This site on a Roadblock/LAMTOR2 domain-containing protein posed a mixed chemical problem. Its helices presented aromatic and aliphatic side chains flanked by charges, while a neighbouring strand offered backbone hydrogen-bonding groups among acidic and basic residues. A binder had to cover the oily patch without stranding the polar groups around it.

The target sequence was: MEYERTNILDRIFSMSSAVRYAAIYRNGELTSRQRDNVGGASSSESDKYEELFVNPALLTLIRQRGNLDCGGAHSLVVRYGNFYQLVVDLPGGHVSVCFELGSNPLDYADAVRAIFDED

The starting binder, a nanobody of 121 residues, was: QVQLQESGGGVVGPGGSLRLACAFSGRTSDILIAAWFRQTPGEERDFVAAIFWSDGGTSYGDFVEGRFTITRDNAKNTVNLQMNFLKPEDTADYYCAALVPLGEERSRWYWGQGTQVTVSS

Co-folded model of the target and the binder:
Amino acid sequence: MEYERTNILDRIFSMSSAVRYAAIYRNGELTSRQRDNVGGASSSESDKYEELFVNPALLTLIRQRGNLDCGGAHSLVVRYGNFYQLVVDLPGGHVSVCFELGSNPLDYADAVRAIFDED
Amino acid sequence: QVQLQESGGGVVGPGGSLRLACAFSGRTSDILIAAWFRQTPGEERDFVAAIFWSDGGTSYGDFVEGRFTITRDNAKNTVNLQMNFLKPEDTADYYCAALVPLGEERSRWYWGQGTQVTVSS
């Protein structure tokens, strides 16, 4: 289990050198990693606040809205001042990936979700 | 392993106050965040309040609107939730939770069993 999530984070970081941070929050467990020496880095404490409280609330709202007549929710993208955050909805939680502003996080949304669909 | 036990739930009239306590035992030195959540039957758990072990920073769910205060008592190894100006919609099971690291990159919530708060006239 520890190795499984570590392996997934390795794969996410290998998708692009623009990946600066990734986190998996599922079933009450948070696993996260930040690339060394990123500019304008958020703190570890504020990252936990984001994954434990902010992102779950946002996903609940878009899931409720999407279930009405938009085909459910898949993901959201937040442009923060220093980076993009891609948040992908998962059974029992979510995965979030932060990208440098020079990249387009939507290019990775399907690839990130597909990691969790494997056998 | 950390263990959590809530206390202080009960029945109170609208506008009243209650103070919930969460006692931590077992392996408590590694707690990163303590929090309160609440749940009514058939609904998802709602975030109520959190306190960070590192700097004592606090955060609250929007519906709290300044009525609740989370505090930490390091000497007693407890976290408390002071709830003032209680409304009928605050009726719920209240759960204490602690986020604890499992390794260098992993953390997990550990949960108490809950304590019932009922606000009725």

Residues are numbered sequentially along each chain, with no antibody numbering scheme. All structures and changes in binding described here were predicted by computation, and none was measured.

At the start, the binder's CDR3 loop ran along the target strand, with E105, S107 and W109 making backbone hydrogen bonds to target S32, L30 and G28, respectively. Binder E105 formed a salt bridge with target R33, while binder R106 and R108 paired with target E29. The side chain of binder W109 lay against target Y25, L52 and F53. On the helical side, the binder's CDR2 met target E45, Y49 and F53, and its CDR1 touched target K48. This design was the first running best.

## Mutant 1: F52→L

The CDR2 mutation F52→L ranked far worse than the starting design. Binder F52 had rested against target E45 and Y49, and with leucine there the complex had no reliable predicted arrangement. Leucine is hydrophobic too, but it lacks a broad, flat face, so the ring's shape probably mattered beside the target tyrosine.

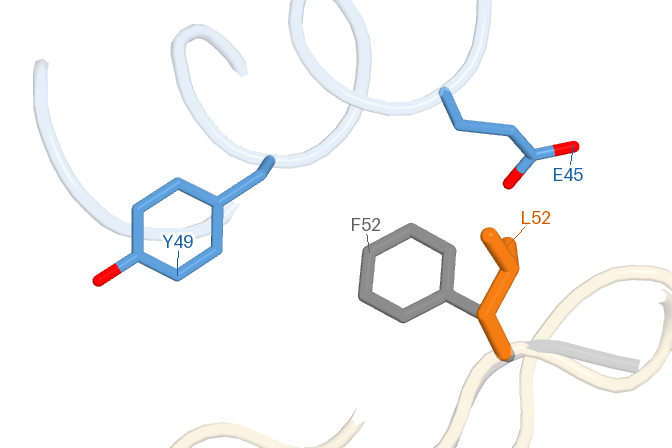
F52→L overlaid on the earlier pose, with the old side chain in gray, the new one in orange, and target E45 and Y49 in blue. The close-ups each come from a single predicted structure, whose polar contacts are dashed; the text counts only contacts that most of the models share.

## Mutant 2: S107→F

With S107→F in CDR3, the design ranked far worse. Binder S107 had hydrogen-bonded to target L30 through the backbone, and the mutant could not be placed on the target with confidence. Phenylalanine can make the same backbone bond, which suggested that the difficulty lay in finding room for its ring.

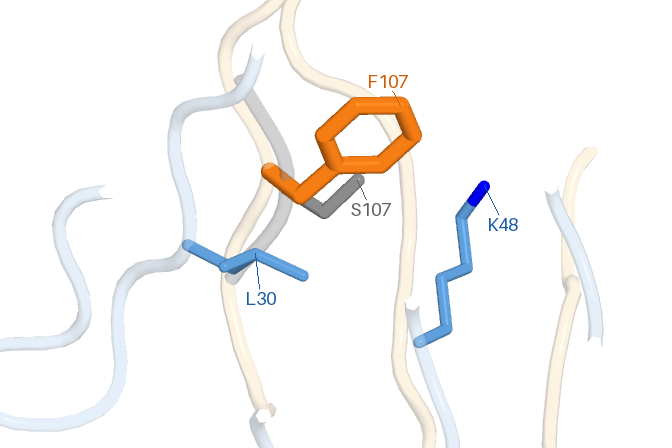
S107→F overlaid on the earlier pose, beside target L30 and K48.

## Mutant 3: S59→L

The CDR2 mutant S59→L ranked far below the running best. Binder S59 had both touched target Y49 and hydrogen-bonded to it, whereas the leucine version yielded no trustworthy pose. The missing hydroxyl or the extra bulk could have been responsible, and this mutant could not separate them.

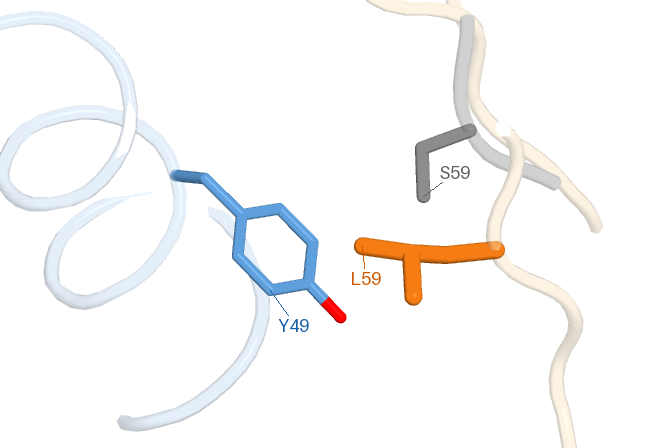
S59→L, shown with target Y49.

## Mutant 4: G57→S

G57→S, also in CDR2, ranked better and became the running best. Neither glycine nor serine made a lasting contact with the target here, so the contacts did not explain the gain. Serine allows fewer backbone conformations than glycine and may have steadied the loop.

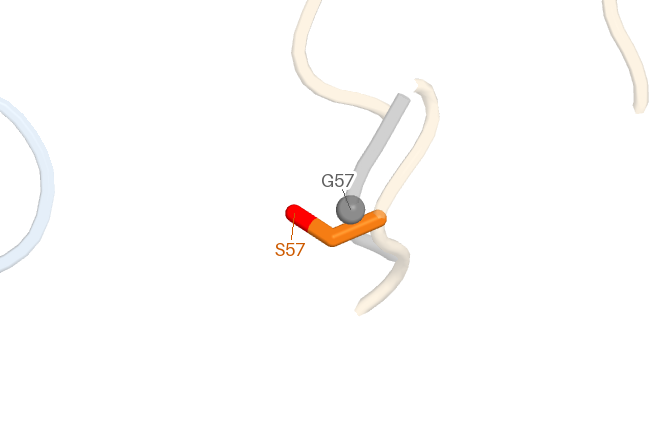
G57→S, with no target residue near enough to be drawn.

## Mutant 5: L102→R

Made on the design that now carried S57, the CDR3 mutation L102→R ranked far worse. Binder L102 had only grazed target E29, and with arginine no dependable pose emerged. A positive charge near a glutamate might look attractive, but binder R106 and R108 already served that carboxylate. Another arginine may have crowded them or disturbed the loop, though so faint an original contact left the cause uncertain.

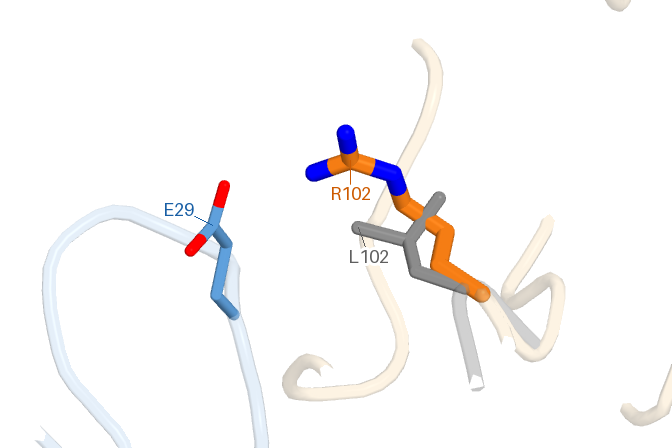
L102→R overlaid on the earlier pose, near target E29.

## Mutant 6: L32→W, F52→L and R106→V

Combining L32→W in CDR1, F52→L in CDR2 and R106→V in CDR3 gave a design that ranked far worse. In the running best, binder L32 had leaned on target K48, F52 on target E45 and Y49, and R106 on target E2, with its salt bridge to E29. The mutant had no convincing placement. Because F52→L had done comparable damage alone, the result said little about the other two mutations.

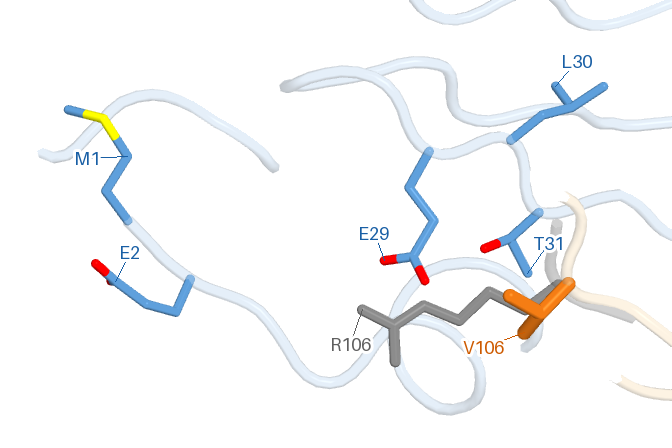
R106→V among target M1, E2, E29, L30 and T31.

## Mutant 7: F52→L, S57→G and L99→F

The set F52→L, S57→G and L99→F ranked far worse than the running best. It removed the ring beside target Y49, restored the original glycine, and enlarged a CDR3 residue that had fitted against target K48 and L52. No reliable pose remained in which to examine new contacts. F52→L could again have accounted for the drop, leaving the tolerance for phenylalanine at binder position 99 unknown.

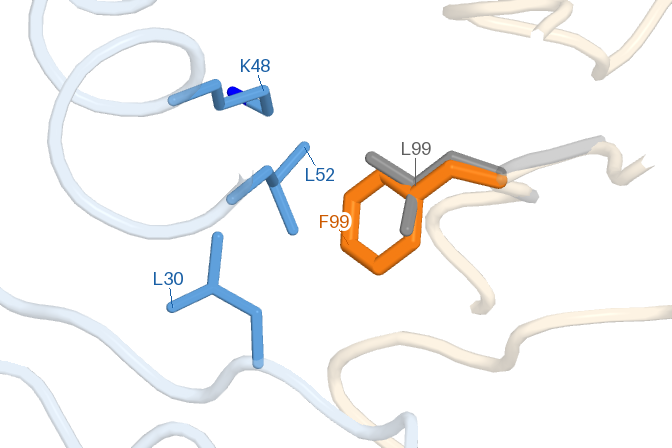
L99→F overlaid on the earlier pose, with target L30, K48 and L52.

## Mutant 8: D55→K, E105→S and R106→Y

Together, D55→K in CDR2 and E105→S and R106→Y in CDR3 ranked far worse. Binder D55 had sat close to the like-charged target E45, but lysine only brushed that residue and formed no salt bridge. Binder S105 kept the backbone bond to target S32 and added another hydrogen bond to its backbone, yet lost the packing and salt bridge with R33. Binder Y106 touched and hydrogen-bonded to target E29, replacing the arginine's salt bridge and its contact with E2.

The new hydrogen bonds apparently failed to make up for what was lost, although no single mutation could be blamed.

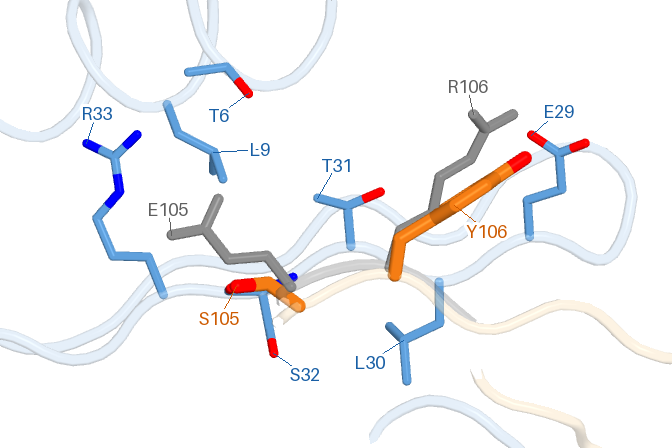
R106→Y and E105→S, with target residues including E29, S32 and R33.

## Mutant 9: F52→L

Tried alone again, now with S57 present, F52→L ranked far worse. The phenylalanine's contacts with target E45 and Y49 once more gave way to an uncertain pose. Whatever the nearby serine contributed, it did not compensate for the missing ring.

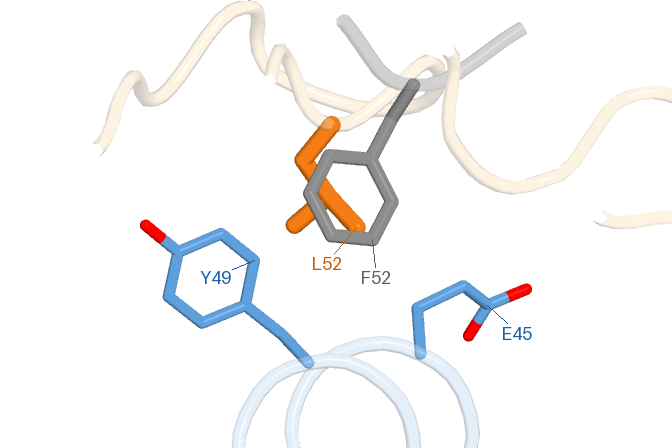
F52→L next to target E45 and Y49.

## Mutant 10: S107→L

Placing leucine in CDR3 through S107→L produced a far worse ranking. Serine had held its backbone against target L30, while the mutant could not be confidently positioned. Leucine thus behaved like phenylalanine, suggesting that the problem was bulk or the loss of the serine hydroxyl, rather than anything peculiar to an aromatic ring.

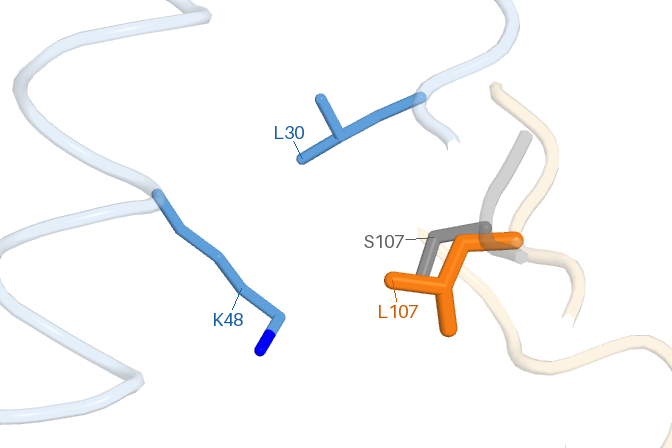
S107→L overlaid on the earlier pose, alongside target L30 and K48.

## Mutant 11: E105→S

On its own, E105→S ranked worse. The backbone bond to target S32 survived, but serine was too short and lacked the charge to replace glutamate against target R33. Farther away, binder I33 lost its contact with target K48, and binder S54 lost a hydrogen bond to target E45. The salt bridge may therefore have helped to seat the whole nanobody. This drop was smaller than that of mutant 8, implying that the other mutations there had added to the cost.

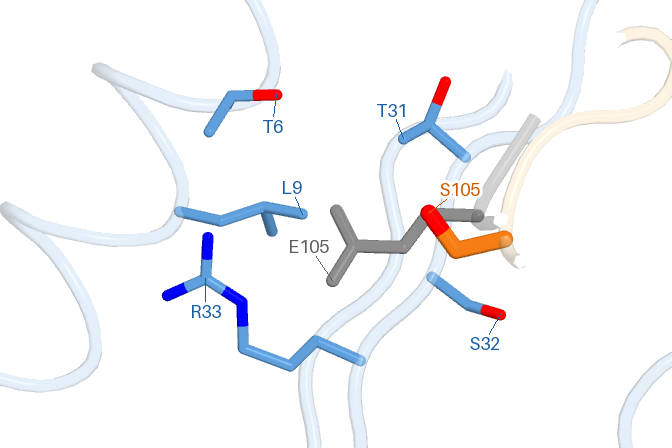
E105→S, with target T6, L9, T31, S32 and R33.

## Mutant 12: R106→V

R106→V by itself ranked better and was carried forward alongside S57. Arginine had touched target E2 and formed a salt bridge with E29, whereas valine nestled against E2, E29 and T31. Branched residues such as valine favor an extended backbone, which plausibly suited this stretch beside the target strand, and binder R108 was still there to pair with E29.

Giving up a salt bridge had thus helped at position 106 and hurt at 105. The result also showed how mutant 6 had concealed a useful mutation.

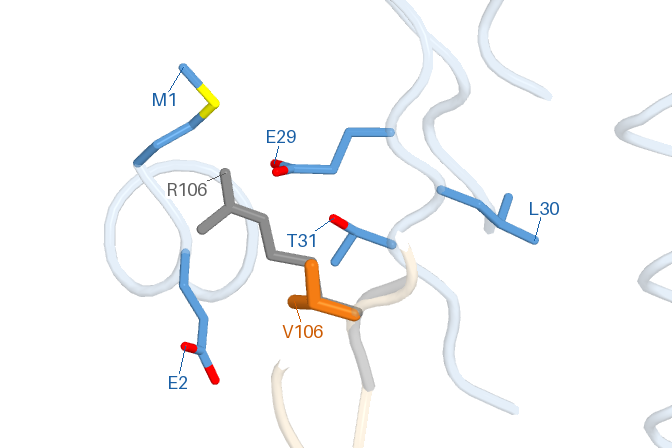
R106→V, surrounded by target M1, E2, E29, L30 and T31.

## Mutant 13: W53→F, D55→S and G103→T

The combination of W53→F and D55→S in CDR2 with G103→T in CDR3 ranked better, and all three joined the running best. Binder position 53 had no persistent target contact with either ring, and position 103 merely skimmed target E2 before and after. The clearest change was at binder position 55, where an aspartate facing target E45 became a serine that hydrogen-bonded to it, while binder S54 gave up its own bond to E45. Relief of charge repulsion was a reasonable explanation, but none of these mutations was tested alone.

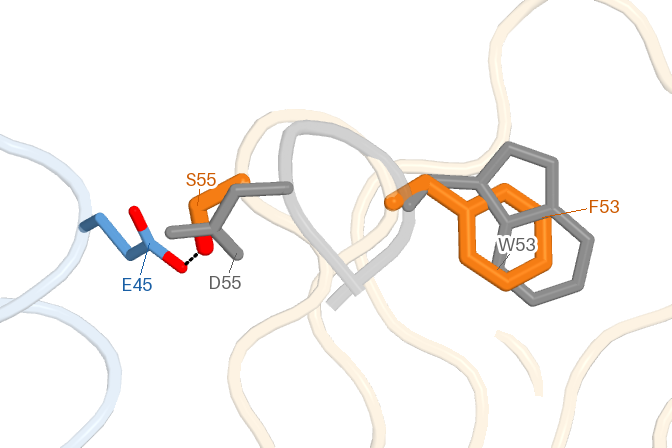
D55→S and W53→F, shown with target E45.

## Mutant 14: T103→H, E105→Q and W109→L

The CDR3 mutations T103→H, E105→Q and W109→L together ranked far worse than the new running best. Binder H103 gained a hydrogen bond to target E2. Binder Q105 retained the backbone bond to target S32 but no longer engaged R33. Binder L109 likewise kept its backbone bond to target G28, while losing the tryptophan's hydrogen bond to Y25 and its packing against Y25, G28, L52 and F53.

Elsewhere, binder I33, A35 and F37 came into contact with target F53, and binder V106 slipped off target E29. The interface appeared to have rearranged without replacing what the tryptophan and glutamate supplied, though their separate contributions were unresolved.

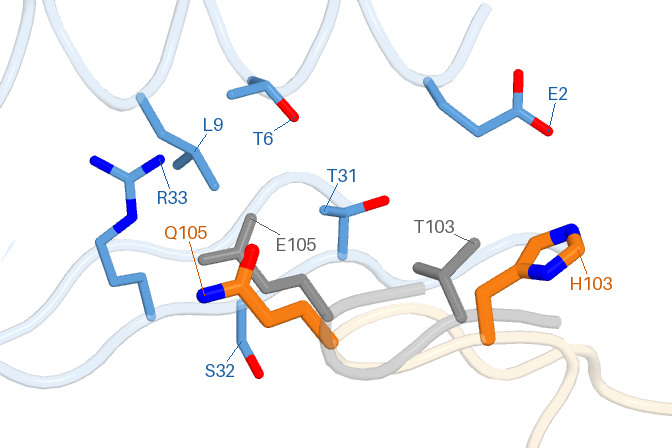
E105→Q and T103→H, with target residues including E2, S32 and R33.

## Mutant 15: F52→E, S57→L and S107→R

A far worse ranking followed F52→E, S57→L and S107→R. Binder F52 had lain against target E45 and Y49, S57 had by now come lightly into contact with target E45, and S107 had been backbone-bonded to target L30. The mutant gave no credible pose. Glutamate at 52 would have put a like charge near target E45, and arginine at 107 would have demanded much more space. Either could have sufficed, so little was learned about leucine at 57.

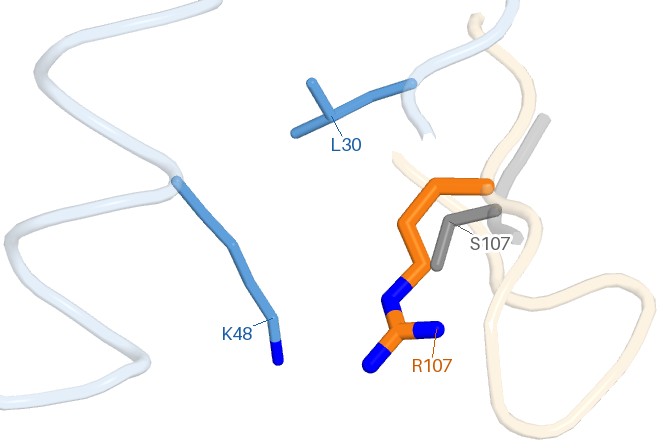
S107→R near target L30 and K48.

## Mutant 16: S107→I

S107→I ranked far worse and left the running best unchanged. As with the other replacements here, a pose with the backbone bonded to target L30 gave way to an unreliable one. A branched side chain had suited binder position 106, but neighbouring side chains in an extended segment point in opposite directions. Position 107 probably faced a tighter space, near target L30 and K48.

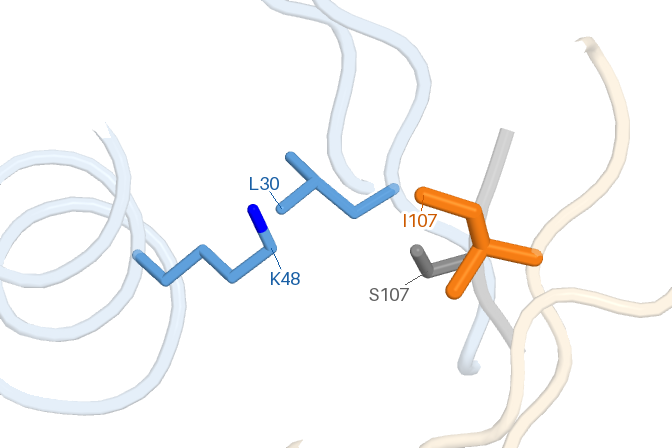
S107→I overlaid on the earlier pose, with target L30 and K48.

## The resulting design

The best design overall was mutant 13, carrying W53→F, D55→S, G57→S, G103→T and R106→V. It ranked far better than the start, and its interface was predicted with confidence.

Its sequence was: QVQLQESGGGVVGPGGSLRLACAFSGRTSDILIAAWFRQTPGEERDFVAAIFFSSGSTSYGDFVEGRFTITRDNAKNTVNLQMNFLKPEDTADYYCAALVPLTEEVSRWYWGQGTQVTVSS

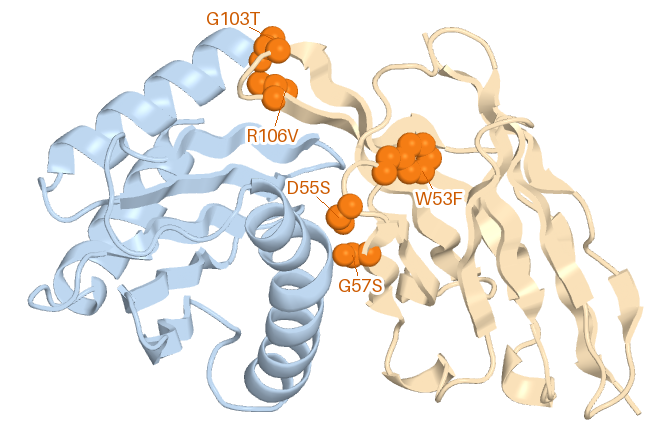
The whole final complex, with the target in pale blue, the binder in pale orange, and side chains that differ from the start as orange spheres.

## What this target wants from a binder

The predictions favored a CDR3 whose backbone paired with target G28, L30 and S32. Along it, they favored glutamate at 105 for target R33, a compact valine at 106 against target E29 and T31, and the small serine at 107. Binder R108 kept its salt bridge with target E29 but was never varied. Binder W109 bridged target Y25, L52 and F53, although it was replaced only alongside other mutations.

On the helical side, the predictions favored an aromatic ring at binder position 52 and serine at 59, both against target Y49. Serine was also preferred to glycine at 57, and a neutral hydrogen-bond donor at 55 appeared to suit target E45. Binder I33, F47, A50 and L99 completed the modelled cover over target K48, L52 and F53.

The changes to avoid, by these predictions, were larger side chains at 107, leucine at 52 or 59, arginine at 102, and removal of the charge at 105.